# Shaping a minibinder for ThiS

The target is ThiS from Methylophaga, a small sulfur carrier protein of thiamine biosynthesis. Its binding site combines hydrophobic side chains on strands and loops with a border of charged residues.

Target sequence: MLQVQLNGEPLDINHEQTVSEFVDKQDFNGRFVIVINDEMVAKSRWQDVVIQGGDRIDIVSPISGG

The starting binder, 84 residues long: SKKLAAILDEYGEKLKAVAGDADKARKVIRELFNRLAKVTGDEGTLRLGESIIALFDRAIRNGKSPARFMKNLIPTLKDYFLFQ

This is the structural model for those sequences.
Amino acid sequence: MLQVQLNGEPLDINHEQTVSEFVDKQDFNGRFVIVINDEMVAKSRWQDVVIQGGDRIDIVSPISGG
Amino acid sequence: SKKLAAILDEYGEKLKAVAGDADKARKVIRELFNRLAKVTGDEGTLRLGESIIALFDRAIRNGKSPARFMKNLIPTLKDYFLFQ
């Protein structure tokens, strides 16, 4: 088990995983932007960037923007 | 849309010109989203812009440079607005 932050709240994940895998599990509707450790991650990088313990992840959409 | 792509290309150059100045960069980012929102007709575009500005400000507070934050801004917005 690894702990990350998603939109400021702690979240446990069972293993390191790509951004693509992480987003699929969160089941967000619509379009959004991913920020990890204060850096934007373009969608072309989602299958290559691996989320690790301690990462701060922000998922930003018109509704969830905070 | 060709209008959105043209705006994003234009602002890619404008952001490079202000990459050394957080206050100027913030203003250019806000201008960008105002321009995008006029084309989309969508208040959600403005809300996304405010969220991005808040994250920019947080990145600056956390010691990131404006240039580092903005490096992926235009590519990310192209993915968001032009590719689904």

The binder's third and fourth helices cover target V33, V35 and M40, beside the target's acidic D38, E39 and D58. All structures and binding outcomes here are computed, not measured. Each candidate edits the working design, the best binder so far, and is compared with it.

## The outer surface and helix 4

The first candidate changes E to D at position 50, a helix 3 residue with no steady target contact. Predicted affinity holds steady. The shorter acid finds no partner either, and E50 stays.

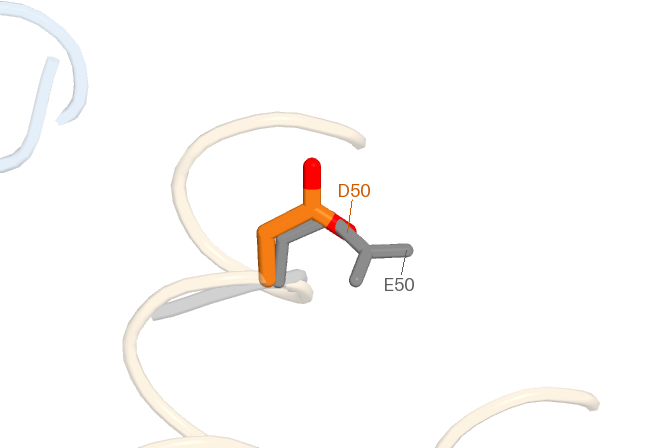
E to D at position 50, old side chain gray and new orange; target residues, blue in close-ups, are too distant to appear. Dashes in these pictures mark polar contacts in a single prediction; the discussion ignores those that don't recur across predictions.

Binder A5, in helix 1, also lies off the interface. Once A to E at position 5 is introduced, the modelled interaction is essentially unaltered. The glutamate makes no lasting contact and is not kept.

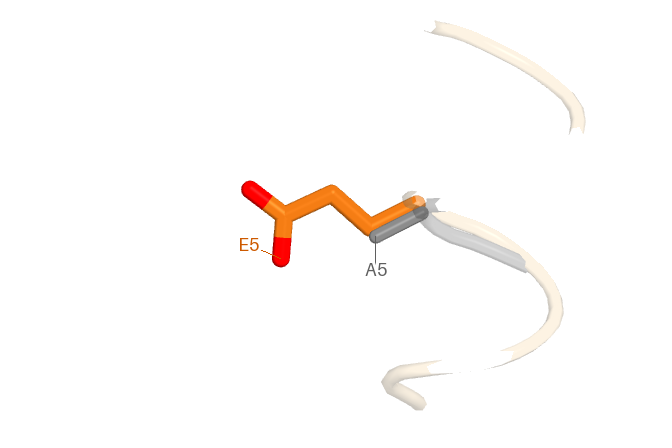
A to E at position 5, with no target residue near enough to draw.

In helix 4, D79 rests against target K43 and hydrogen bonds to its backbone. A binder with D to V at position 79 is predicted to match the working design. Valine keeps only the packing, suggesting that the bond is dispensable, but D79 remains.

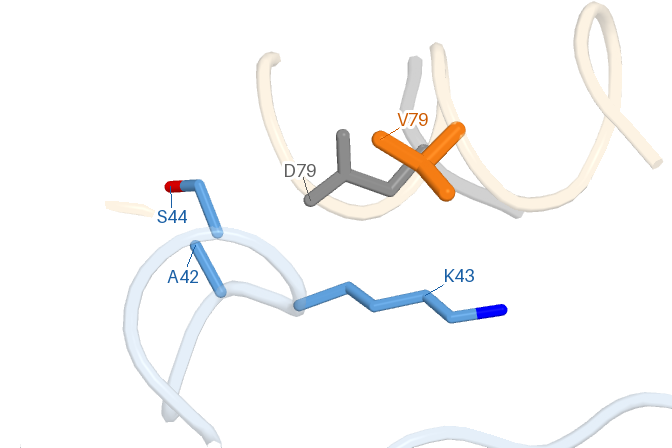
D to V at position 79, with target A42, K43 and S44.

## The acidic border and the patch around M40

Three edits come together: R to H at position 58, A to H at 59, and Y to W at 80. Binder R58 forms salt bridges with target D38 and D58, A59 sits against D38, and Y80 lies on target R31 and F32. Binding drops sharply in the model. The bridges vanish, H59 only grazes D38, and binder I52 leaves target M40, although W80 gains target V33 and P62. No single edit can be blamed, and none is kept.

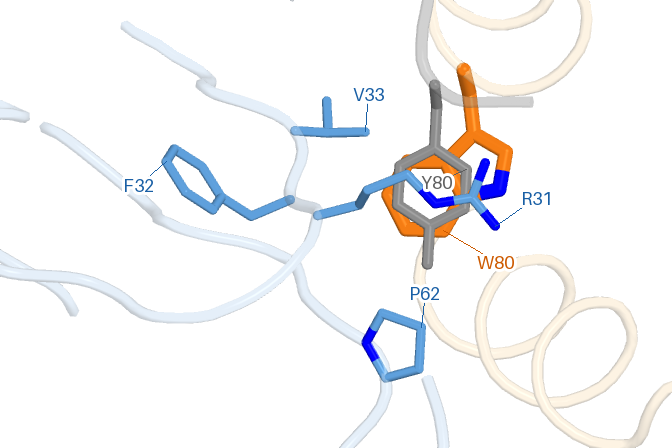
Y to W at position 80, with target R31, F32, V33 and P62.

Next is L to F at position 73, where leucine touches target M40. Predicted binding stays put. The ring also meets M40, and extra packing appears elsewhere, so there seems to be room for it but no advantage. L73 stays.

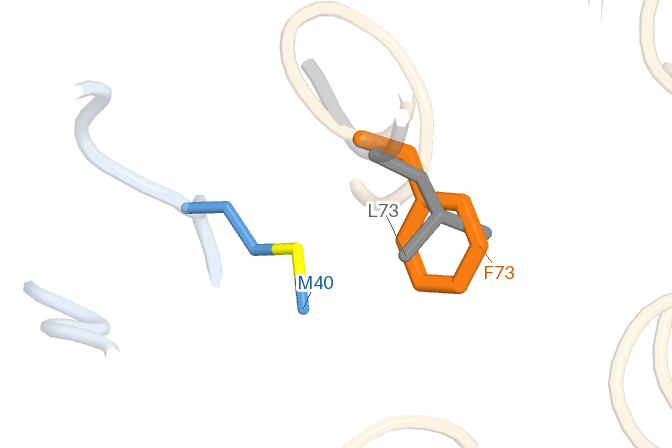
L to F at position 73, with target M40.

This candidate combines L to I at position 55, K to Y at 64, and F to Y at 81. L55 touches target V35 and D58, loop residue K64 bonds to target N37's backbone and pairs with D38, and F81 grazes target R31. Computed affinity holds, and the edits are dropped. Contacts at 55 and 81 persist, while Y64 keeps the backbone bond and trades the salt bridge for packing.

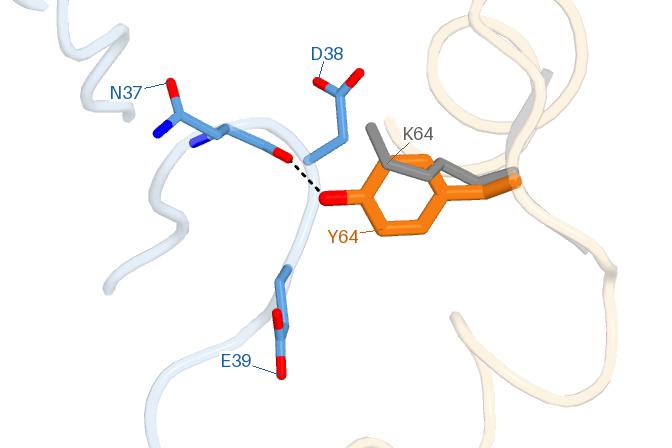
K to Y at position 64, with target N37, D38 and E39.

Binder S51 only brushes target V60, while R58 bridges the two aspartates but sits near the target's positive R56. Once S to G at position 51 and R to A at 58 are introduced, the predicted interaction strengthens, and both join the working design. A58 has no steady contact, but binder L48 now reaches target V60 and S61, and L55 reaches V60. Smaller side chains may let helix 3 settle closer, or relief of charge repulsion may help.

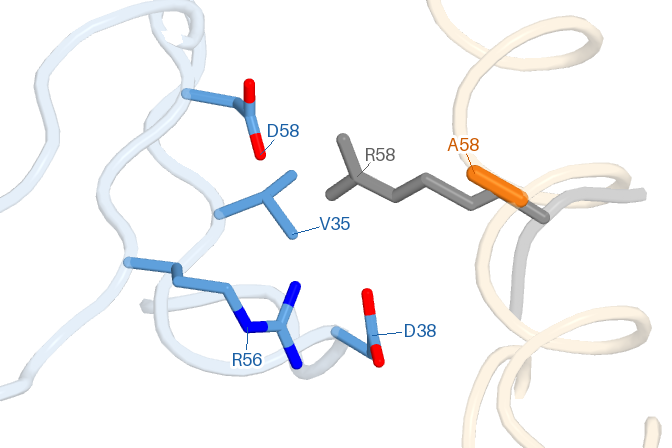
R to A at position 58, with target V35, D38, R56 and D58.

Binder I52 now nestles among target V33, M40 and V60. With I to M at position 52, the candidate is a far weaker predicted binder and is discarded. Methionine touches the same residues, so the contacts do not explain the loss. Perhaps a compact, branched side chain fits better than a long, flexible one.

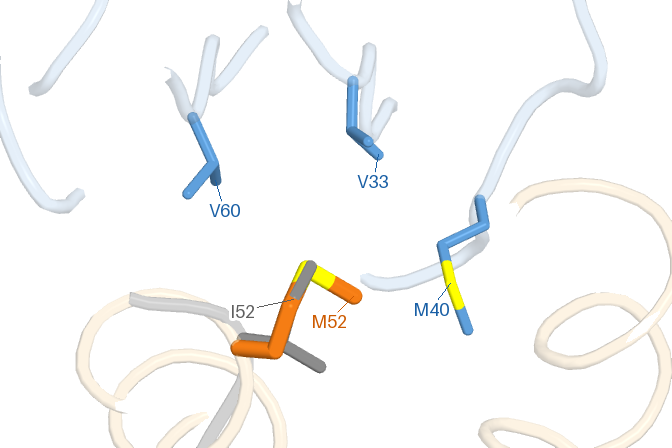
I to M at position 52, with target V33, M40 and V60.

The next pair is L to Y at position 73 and T to F at 76. Both original residues touch target M40, and T76 also meets V33. Modelled binding falls steeply, and neither edit is kept. The binder has no reliable placement on the target. Two added rings may overcrowd this face, though phenylalanine alone is tolerated at 73.

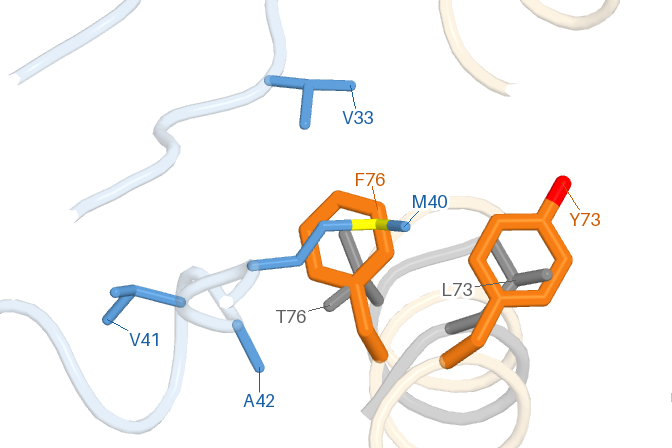
L to Y at position 73 and T to F at 76, with target V33, M40, V41 and A42.

A to E at position 59 replaces a methyl group lying against target D38. Predicted binding goes far down, so A59 stays. Glutamate still touches D38, but binder N62 loses its hydrogen bond to that residue, and binder K64 and R68 lose packing nearby. Pressing a larger, negative side chain against an aspartate probably disturbs this border.

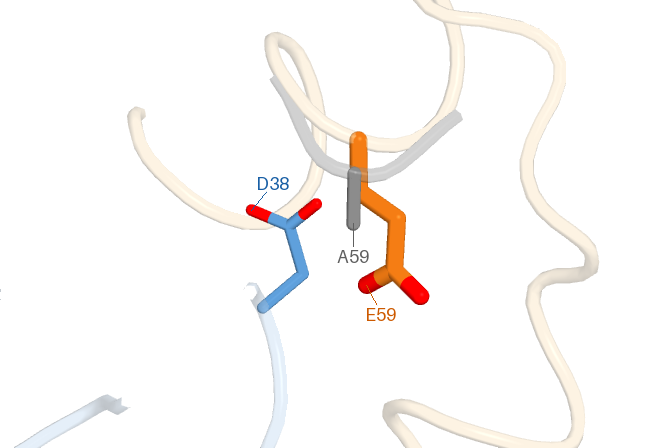
A to E at position 59, with target D38.

Binder L55 covers target V35, D58 and V60, and R68 forms a salt bridge with target E39. The edits are L to A at position 55 and R to K at 68, and expected affinity holds steady. A55 merely skims V35, while K68 touches E39 without the bridge. The contacts do not explain why these losses cost so little, and the working design is unchanged.

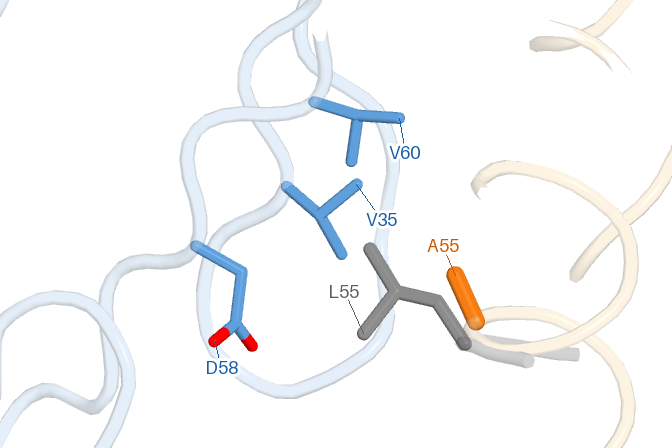
L to A at position 55, with target V35, D58 and V60.

Binder E50 and A58 have no steady partners, while L73 touches target M40. With E to D at position 50, A to Q at 58, and L to V at 73, the modelled interaction strengthens, and all three carry forward. Q58 hydrogen bonds to target D38, V73 keeps M40, and D50 grazes target G65. Helix 4 also gains contacts with target D38, A42 and S44. Neutral glutamine may engage the acid without repelling target R56, but the gain belongs to the trio.

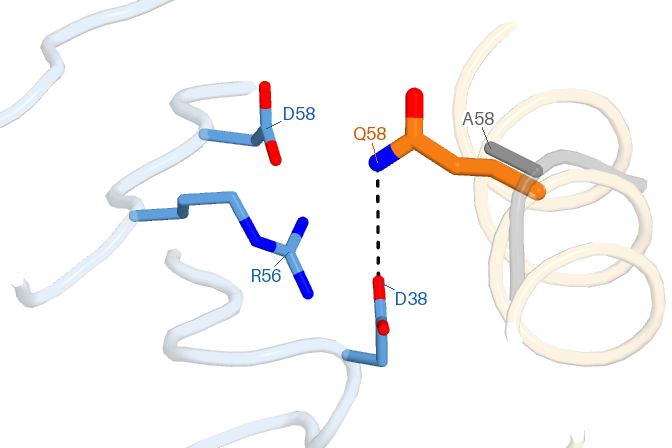
A to Q at position 58, with target D38, R56 and D58.

L to K at position 55 replaces the leucine over target V35, D58 and V60. This candidate is a stronger predicted binder and becomes the working design. Lysine keeps all three contacts and adds a salt bridge to target D58, which binder Q58 now bonds to as well. Its carbon chain probably stands in for leucine while its charged tip satisfies the acid.

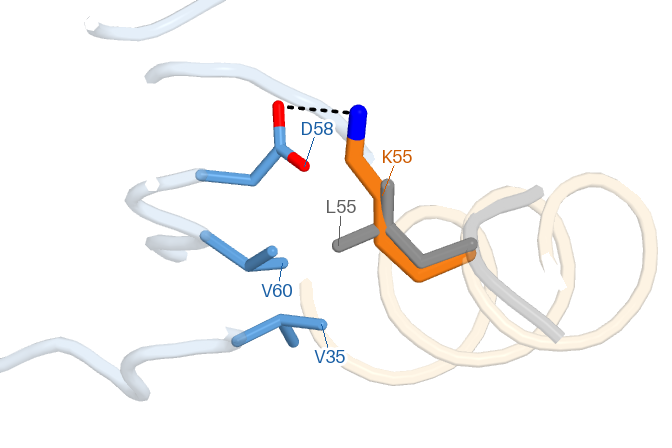
L to K at position 55, with target V35, D58 and V60.

## The connecting loop and the supporting helices

Binder K64 forms a salt bridge with target D38, close to target R56. With K to R at position 64, binding holds steady in the model. Arginine has the same attractive and repulsive neighbors, which likely explains the tie. K64 stays.

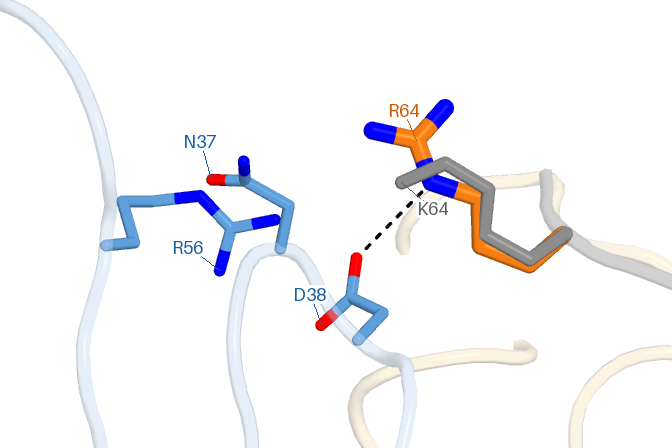
K to R at position 64, with target N37, D38 and R56.

I to V at position 7, G to H at 20, and A to Y at 37 all alter residues without steady target contacts. Predicted binding stays put. The replacements also remain off the interface, and none is adopted.

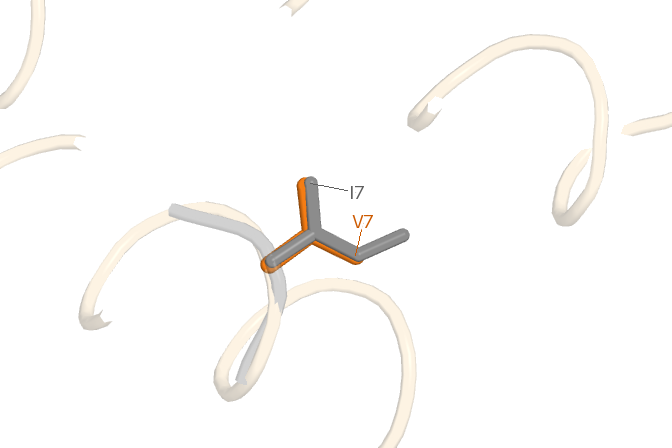
I to V at position 7, with no target residue near enough to draw.

## Along the target's strands and the K43 edge

Binder L48 lies on target V60 and S61, P75 brushes target A42, and D79 hydrogen bonds to target K43 and S44. The binder is edited with L to N at position 48, P to F at 75, and D to H at 79, and its computed affinity plunges. No trustworthy bound arrangement emerges, and the set is rejected. Losing hydrophobic cover over V60 could contribute, but the three effects cannot be separated.

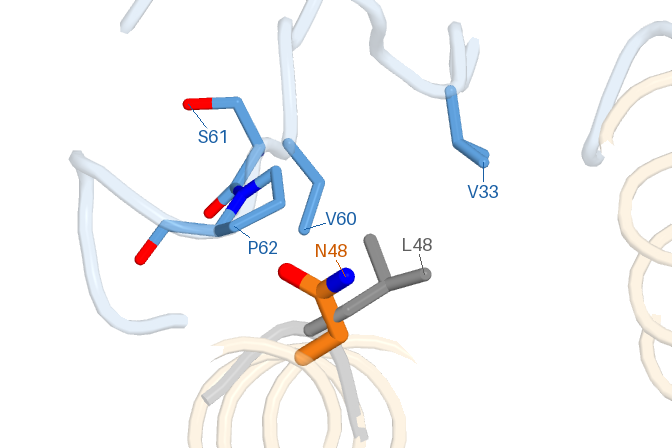
L to N at position 48, overlaid on the working design's pose, with target V33, V60, S61 and P62.

Binder I52 currently rests on target M40. Once I to V at position 52 is introduced, the predicted interaction is much the same. Valine retains M40, consistent with a preference for compact, branched side chains. I52 stays.

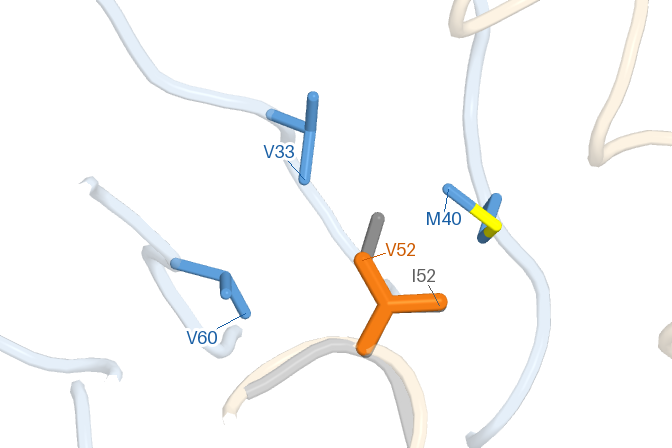
I to V at position 52, with target V33, M40 and V60.

## The whole interface

The best design is the one reached with L to K at position 55. It differs from the start by D50, G51, K55, Q58 and V73, and is predicted to bind far better, with a confidently modelled interface.

Its sequence: SKKLAAILDEYGEKLKAVAGDADKARKVIRELFNRLAKVTGDEGTLRLGDGIIAKFDQAIRNGKSPARFMKNVIPTLKDYFLFQ

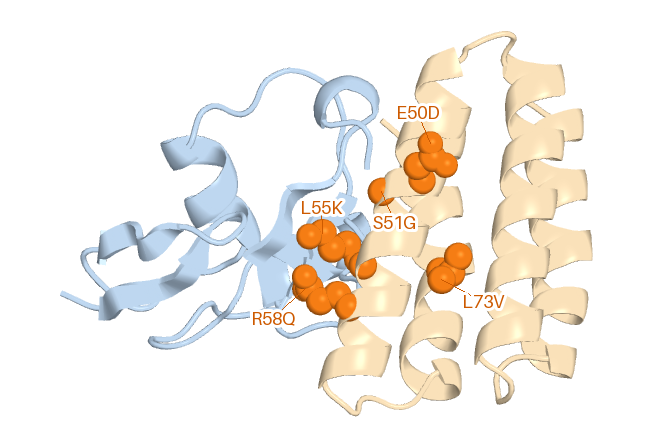
The final complex, target pale blue and binder pale orange, with side chains that differ from the start as orange spheres.

The predictions favor a closely fitted, mostly hydrophobic center. Binder I52, F69, N72, V73 and T76 surround target M40, flanked by L48 on target V60 and Y80 on target R31 and F32. Position 52 suits isoleucine or valine, while 73 accepts valine, leucine or phenylalanine.

At the acidic border, they favor lysine at 55, which both packs and pairs with target D58, and a small alanine at 59. Binder Q58, N62 and K64 supply polar partners for target D38. Glycine at 51 and a neutral residue at 58 appear in improved designs, though only alongside other edits.

The modelled results argue against methionine at 52 and glutamate at 59. Combined edits also suggest caution with histidines at 58 and 59, paired aromatics at 73 and 76, and a polar residue at 48. Overall, the predictions favor side chains that fit the available space and suit the neighboring charges over simply collecting salt bridges.